Swaps in an antibody Fv against a colicin D immunity protein domain

The target was a colicin D immunity protein domain-containing protein.

Target sequence: MFEKIMNYIKEFLEDTPKDIYEFSIILEDALVDDYDEMHNEQPKATEILADETPDICASAEPGMKPDEIEDFKRKLKIEYDKAMKAVV

Starting Fv, numbered sequentially along each chain: VH: QVQLVQSGAEVKKPGSSVKVSCKASGYRFKYKSISWVRQAPGQGLEYLGIIFPKDGDTNYNEKFKGRVTITADKSTSTAYMELSSLRSEDTAVYYCARGQSSSPVRGLGFDVWGQGTMVTVSS VL: DVVMTQSPLSLPVTLGQPASISCRSSQSVVNSNGVTYLYWFQQRPGQSPRRLIYKSLNPDSGVPDRFSGSGSGTDFTLKISRVEAEDVGVYYCMQSLTSPPTFGQGTKLEIK

In silico complex, binder last:
């Protein structure tokens, strides 16, 4: 589960769709509903990822402007990179 | 699996208060809102209010503001709804329902519901 | 408060036939961001409500394909393409754009 979610984030950062709202819902829900499975696999990395990322996702709306999308991606990349450093 | 389990049925006298619990399991409690909705016998659904467990923020239906208090205990993953100054028209099944996000801007969803708690107000 | 008006309030249907439930709001339930805050719930006899459709058009996971939502602005429809015995219950629409969230009065679907 953890690797699947990290790959989902990575693919989004590399090839971002025009509308990020659906991505933000799916990622937020996964970090809330699949947390226990992810934490069993990667305890520290999951704690780091799931701390700020749900709030980042919750800020997204349909039809965000390009600069708003870039701000979203920048915040998400910070959390992604922090989580990757804690992978064991 | 995601579950909301409510406390048992209650019989109350007019003028008293009732406190219903809603215990969540299968997800990270603080990241989803909990709302309370009631249904009088043979009637439709009526929204009471919402809590966001992460910061404890609440919003109440104005109709019940002053009589309803919603709280959450993150350590036990439990939300509570207290309704005071009970009247016979408060006789209903009270439901908790899970919202979509820890953020008020994302809106309500009510994707998971508790089993309901019957509250009967009679003298 | 936004008034949600359902029609019909009672809907007897023959097994295998289509059913259609209308929901009208007293004001628009579409946000300026384009999101429609309209939901459909099913309440089977003796059970809690179950969400069927979120944000007007989107079936929840595990909802049979025979259920679909449509509509815009103030007029919305829940359709069941082929009614089955398990579909007996009361159906509610709800808006959540304007606080407080409000429900329609319900439509009781029965097998005749």
């Amino acid at each position: 589960m953890f690797e699947k979610i990290m790959n989902y984030i990575k693919e989004f950062l590399e090839d971002t769709p025009k509308d990020i709202y659906e991505f933000s819902i799916i990622l937020e829900d996964a970090l809330v509903d699949d947390y226990d499975e992810m934490h069993n696999e990667q305890p520290k990395a999951t704690e780091i990822l799931a701390d700020e990322t749900p709030d980042i996702c919750a800020s997204a709306e349909p039809g965000m402007k390009p600069d708003e999308i870039e701000d979203f991606k920048r915040k998400l990349k910070i959390e992604y990179d922090k989580a990757m450093k804690a992978v064991v | 699996q995601v579950q909301l389990v409510q406390s048992g049925a209650e019989v109350k006298k007019p003028g008293s208060s009732v406190k219903v619990s809603c215990k969540a399991s299968g997800y990270r409690f603080k990241y989803k809102s909990i709302s309370w909705v009631r249904q009088a016998p043979g009637q439709g659904l009526e929204y009471l209010g919402i809590i966001f467990p992460k910061d404890g923020d609440t919003n109440y239906n104005e109709k019940f503001k002053g009589r309803v208090t919603i709280t959450a205990d993150k350590s036990t993953s439990t939300a509570y709804m207290e309704l005071s100054s009970l009247r016979s028209e408060d006789t209903a099944v009270y439901y908790c329902a899970r919202g979509q996000s820890s953020s008020p801007v994302r809106g309500l969803g009510f994707d998971v519901w508790g089993q309901g708690t019957m509250v009967t107000v009679s003298s | 408060d936004v008034v949600m008006t359902q029609s019909p309030l009672s809907l007897p249907v023959t097994l295998g036939q289509p059913a259609s439930i209308s929901c009208r709001s007293s004001q628009s339930v579409v946000n300026s961001n384009g999101v429609t805050y309209l939901y459909w719930f099913q309440q089977r006899p003796g059970q809690s409500p179950r969400r069927l459709i979120y944000k007007s058009l989107n079936p929840d996971s595990g909802v049979p394909d025979r259920f679909s939502g449509s509509g815009s602005g103030t007029d919305f429809t829940l359709k069941i393409s082929r009614v089955e015995a398990e579909d007996v219950g009361v159906y509610y629409c709800m808006q959540s754009l304007t606080s407080p969230p409000t429900f329609g009065q319900g439509t009781k679907l029965e097998i005749k």

Every structure, gain, loss and neutral result described here was computed rather than measured.

With heavy-chain Y27->D in CDR-H1, predicted affinity fell sharply against the starting design, the first template. The tyrosine had rested against target V32 and D33, whereas the variant could not be placed reliably. Aspartate probably both removed that packing and brought a negative charge near target D33.

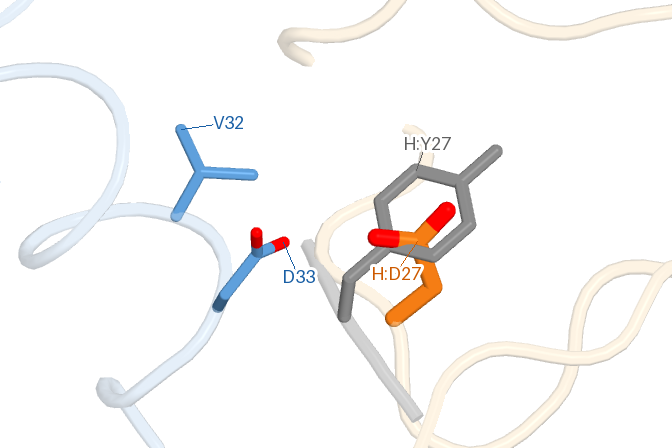
Heavy-chain Y27->D is overlaid on the template's pose beside target V32 and D33, with the old side chain gray, the new one orange and target residues blue. Dashes in these pictures mark polar contacts in a single prediction; the discussion ignores those that don't recur across predictions.

Heavy-chain R28->N, also in CDR-H1, diminished modelled binding. Asparagine kept the backbone hydrogen bond to target V32 and contact with target Y35, but lost arginine's packing against V32 and its hydrogen bond to the target A50 backbone. It was probably too short, and new hydrogen bonds elsewhere did not compensate.

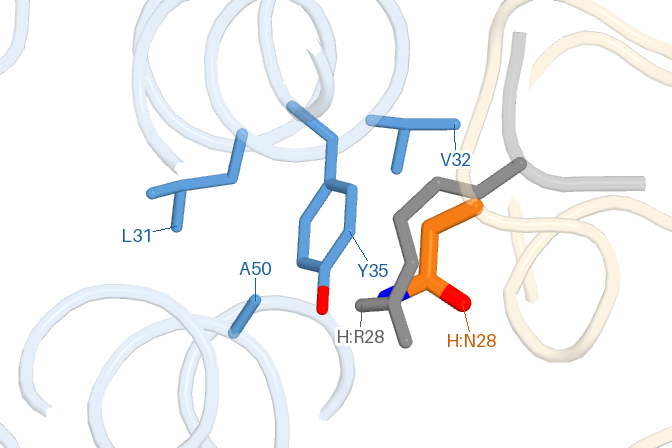
Heavy-chain R28->N is shown with target V32, Y35 and A50.

The affinity of the heavy-chain V105->S variant, in CDR-H3, was estimated to be higher than the template's. Valine had made no lasting contact. Serine lay against target Y21 and E61, hydrogen-bonding to Y21 through its own backbone and also to the target A60 backbone. A small polar residue apparently let the loop settle closer, and this variant became the template.

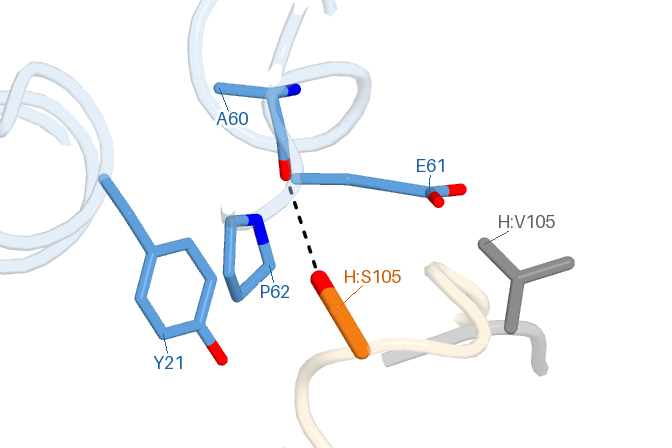
Heavy-chain V105->S appears near target Y21, A60 and E61, with the earlier binder overlaid on the new pose.

Light-chain N33->Y in CDR-L1 left predicted affinity below the template's. Asparagine had only grazed target E61 and P62. Tyrosine packed against P62, but heavy-chain S103 lost its hydrogen bond and packing with target A58, suggesting that the ring disturbed CDR-H3.

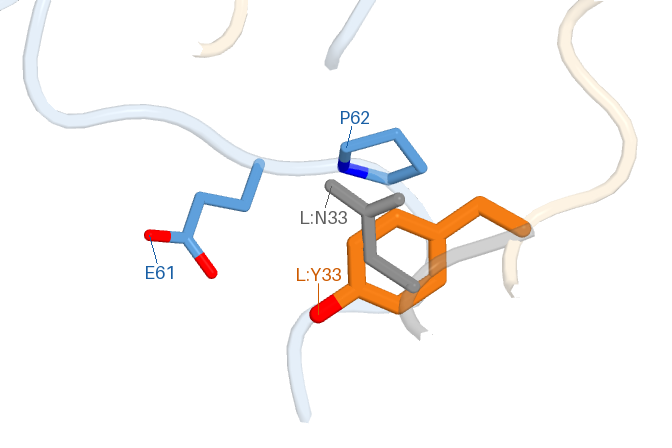
Light-chain N33->Y is shown with target E61 and P62.

Heavy-chain K32->M in CDR-H1 greatly lowered computed binding. Lysine had formed a salt bridge with target D29 while leaning on target V32, and the variant had no dependable binding geometry. Methionine has a similar shape but no charge, pointing to the salt bridge as the important loss.

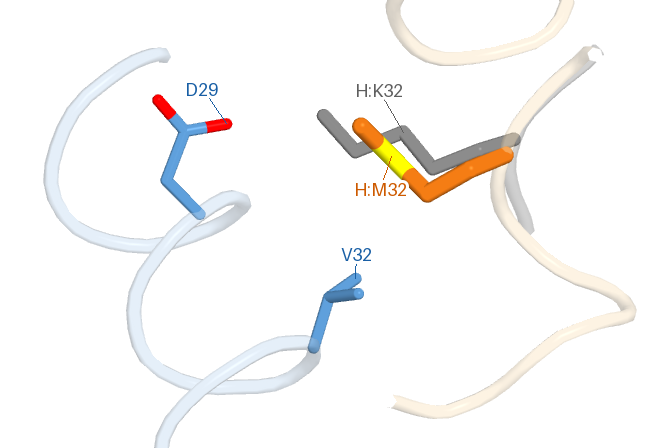
Heavy-chain K32->M is shown with target D29 and V32.

Following heavy-chain Y31->F + light-chain V35->L, in CDR-H1 and CDR-L1, predicted affinity increased. Phenylalanine kept the ring against target V32 and P54, giving up tyrosine's hydrogen bond to the target D51 backbone. Leucine retained valine's contact with target P62 and also reached target Y21. Better hydrophobic packing was a plausible reason, although neither swap was tested alone. Both entered the template.

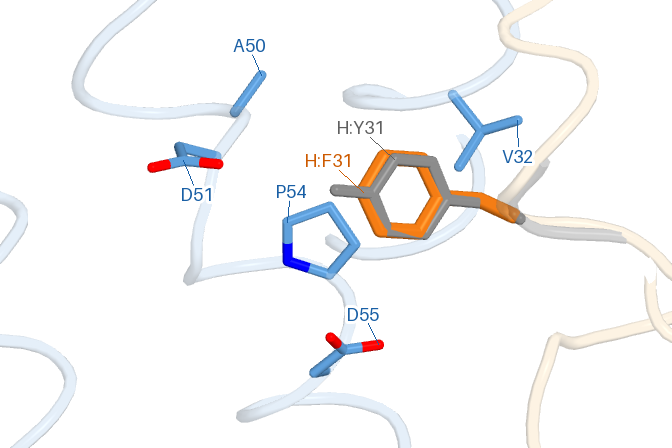
Heavy-chain Y31->F is shown with target V32, D51 and P54.

In the heavy-chain K32->N variant, modelled binding was greatly diminished. Asparagine lost the salt bridge to target D29 and scarcely reached target V32, while heavy-chain Y27 lost its packing against target D33. Polarity seemed no substitute for lysine's charge and length.

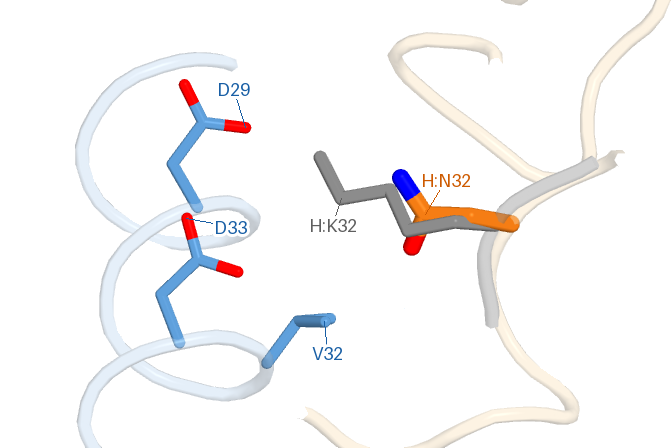
Heavy-chain K32->N is shown with target D29, V32 and D33.

For heavy-chain R106->Y in CDR-H3, affinity was estimated to be far below the template's. Arginine had made a salt bridge with target E28, hydrogen-bonded to target S24 and the C57 backbone, and packed against target S24, I25 and A58. The variant yielded no trustworthy pose, presumably because a rigid, neutral ring could not reproduce this network.

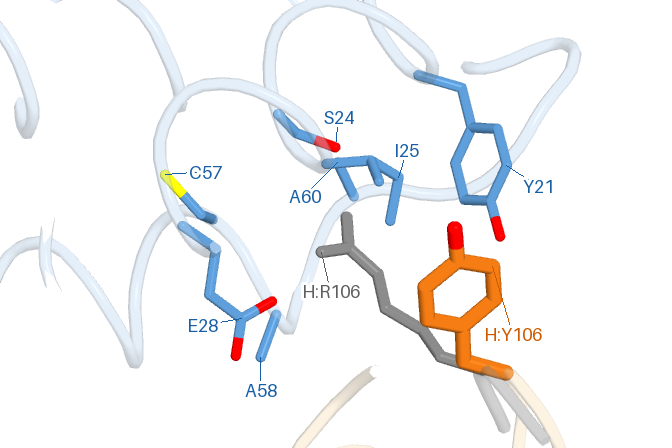
Heavy-chain R106->Y is shown with target S24, I25, E28 and C57.

Heavy-chain R106->N left predicted affinity severely reduced. Asparagine exchanged that whole network for a hydrogen bond to target Y21. Taken with the tyrosine result, this suggested that the site needed both reach and a positive charge opposite target E28.

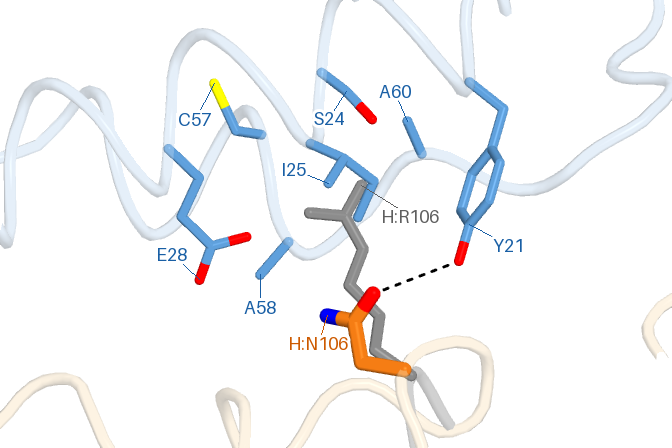
Heavy-chain R106->N is shown with target Y21, S24, E28 and C57.

Heavy-chain R28->Q lowered expected binding. Glutamine preserved the backbone bond to target V32 and the packing against target V32 and Y35. Like asparagine, however, it missed the target A50 backbone, so that hydrogen bond, or arginine's charge near an acidic surface, probably mattered.

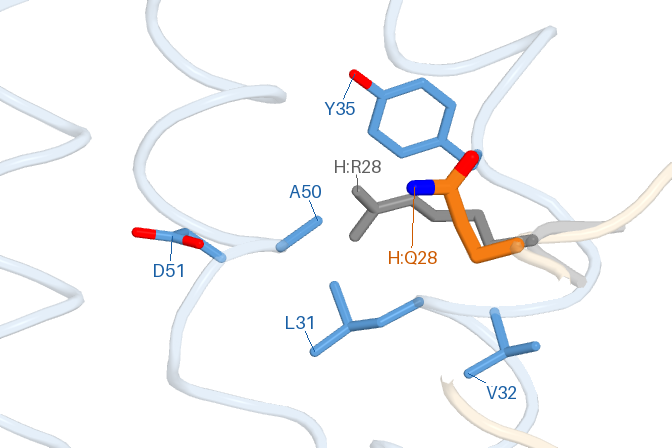
Heavy-chain R28->Q is shown with target V32, Y35 and A50.

After heavy-chain K32->I + heavy-chain K54->E, the latter in CDR-H2, computed affinity dropped steeply. Isoleucine still touched target V32 but could not pair with target D29. Glutamate turned a salt bridge with target D55 into a close approach of like charges. Both changes looked unfavorable, but their effects could not be separated.

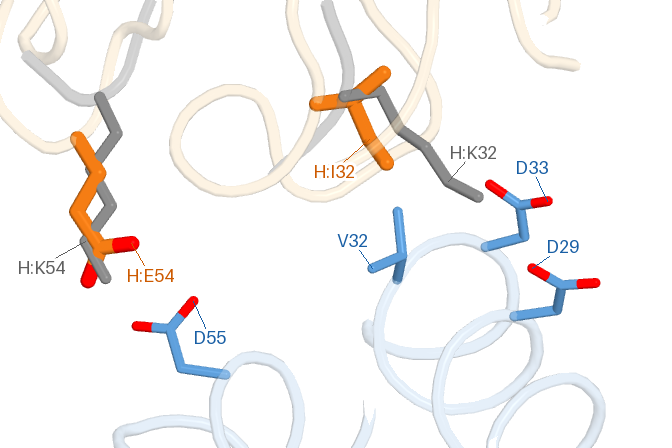
Heavy-chain K32->I + heavy-chain K54->E is shown with target D29, V32 and D55.

With heavy-chain R98->K at the base of CDR-H3, predicted binding was much weaker. Arginine had formed a salt bridge with target D33, and no reliable pose emerged for the variant. Since lysine kept the charge, the reach and flat, forked shape of arginine's guanidinium group may have been necessary.

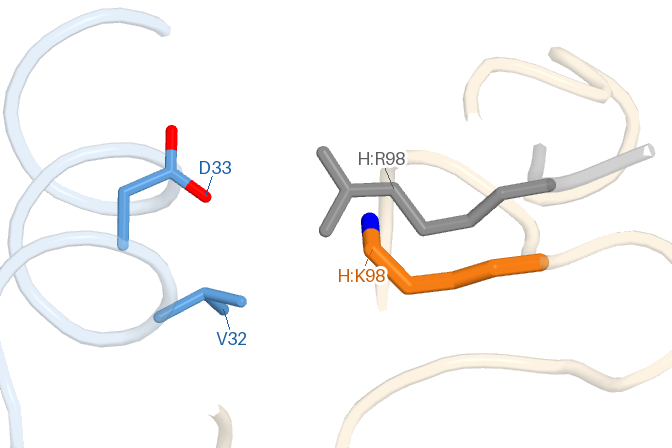
Heavy-chain R98->K is shown with target V32 and D33.

The affinity of the heavy-chain S101->Y variant, in CDR-H3, was estimated to be close to the template's. Tyrosine traded serine's hydrogen bond to target E28 for one to target D55 and lay against target E28, D55 and A58, while heavy-chain R106 lost its packing on A58. Gains and losses seemed to cancel, and the swap was not kept.

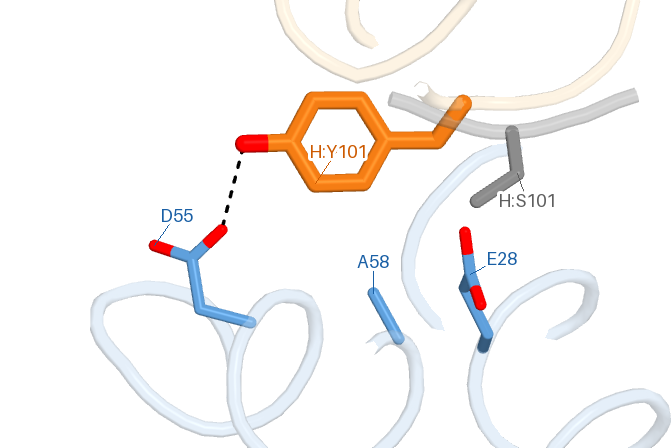
Heavy-chain S101->Y is shown with target E28, D55 and A58.

Heavy-chain R28->Y left modelled affinity far below the template's. Tyrosine held the contacts with target V32 and Y35, but merely packed against target A50 where arginine had hydrogen-bonded. Every replacement here lost that bond and the charge, though the contacts did not explain why tyrosine cost the most.

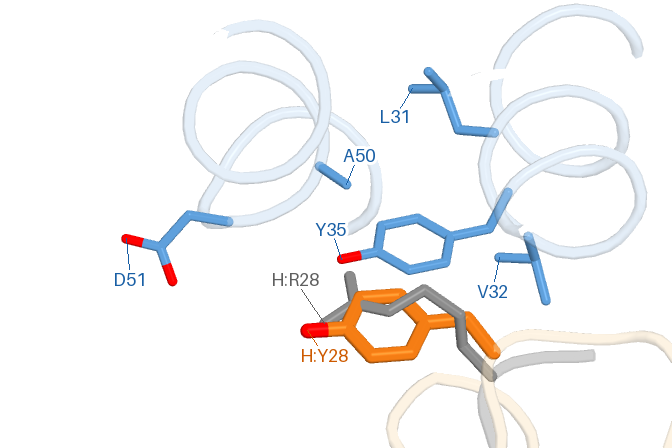
Heavy-chain R28->Y is shown with target V32, Y35 and A50.

Heavy-chain S101->H raised predicted binding. In place of serine's bond to target E28, histidine hydrogen-bonded to target D55 and packed against target E28 and A58. Heavy-chain P104 and S105 gained contacts with target E61, although light-chain K55 lost its bond to target Y21 and heavy-chain R106 its packing on target A58. Tyrosine had made similar direct contacts, so the smaller ring may have helped by seating the loop better. This variant became the template.

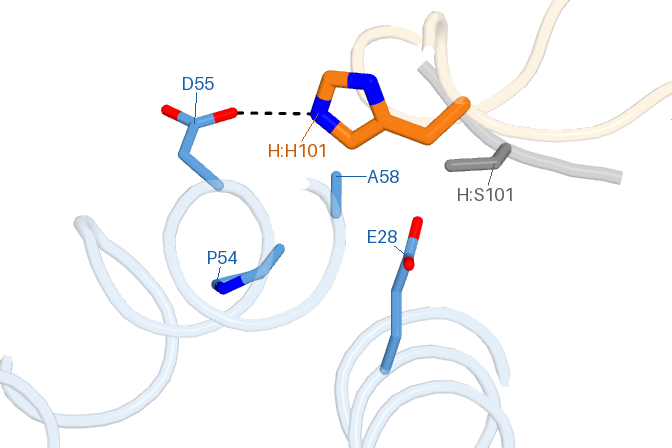
Heavy-chain S101->H is shown with target E28, D55 and A58.

Following heavy-chain D55->Y + heavy-chain S103->G, in CDR-H2 and CDR-H3, computed affinity stayed about level. The aspartate had made no stable contact, and tyrosine only brushed the target's own D55. Serine had grazed target A58 and E61, and glycine grazed just A58. Neighboring CDR-H3 residues gained some contacts and lost others, and neither swap was kept.

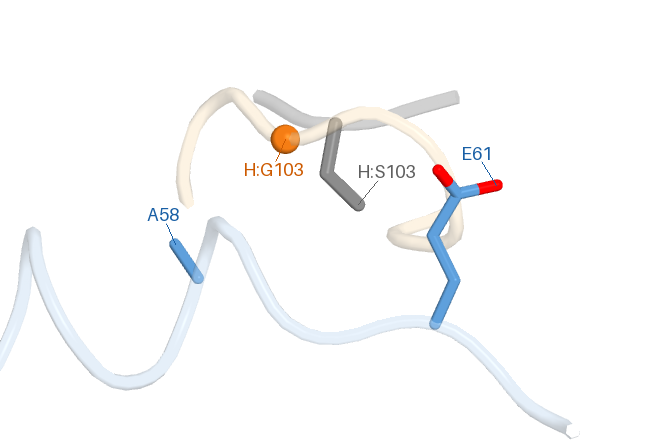
Heavy-chain S103->G is shown with target A58 and E61.

The best design carried heavy-chain Y31->F + heavy-chain S101->H + heavy-chain V105->S + light-chain V35->L. It was predicted to bind far better than the starting Fv, with a confidently modelled interface.

Final sequence: VH: QVQLVQSGAEVKKPGSSVKVSCKASGYRFKFKSISWVRQAPGQGLEYLGIIFPKDGDTNYNEKFKGRVTITADKSTSTAYMELSSLRSEDTAVYYCARGQHSSPSRGLGFDVWGQGTMVTVSS VL: DVVMTQSPLSLPVTLGQPASISCRSSQSVVNSNGLTYLYWFQQRPGQSPRRLIYKSLNPDSGVPDRFSGSGSGTDFTLKISRVEAEDVGVYYCMQSLTSPPTFGQGTKLEIK

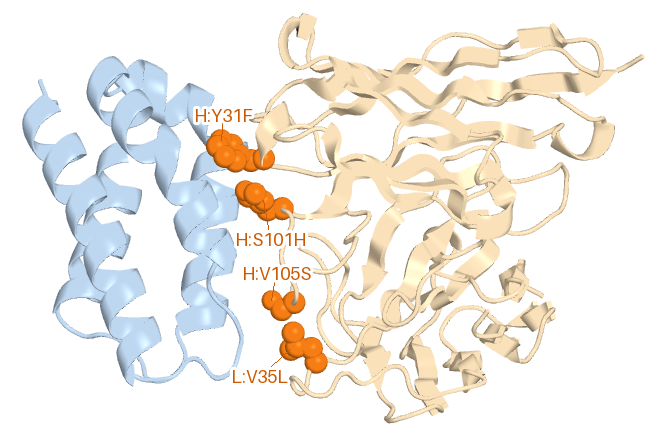
The whole final complex is shown with the target pale blue, the binder pale orange and the side chains changed from the start as orange spheres.

Overall, the predictions favored positive side chains facing this target's acidic residues: heavy-chain K32 opposite target D29, heavy-chain R98 opposite target D33 and heavy-chain R106 opposite target E28. Heavy-chain K54, opposite target D55, probably belonged with them, though it was never changed alone. Arginine was also preferred at heavy-chain 28, where it reached the target A50 backbone.

Around those charges, the favored design had aromatic rings at heavy-chain 27 and 31 against target V32, and leucine at light-chain 35 against target Y21 and P62. In CDR-H3, the predictions preferred histidine at heavy-chain 101 and a small polar serine at heavy-chain 105. They disfavored neutralizing the salt bridges, placing acids near target aspartates, putting a bulky ring at light-chain 33, and even exchanging arginine for lysine at heavy-chain 98.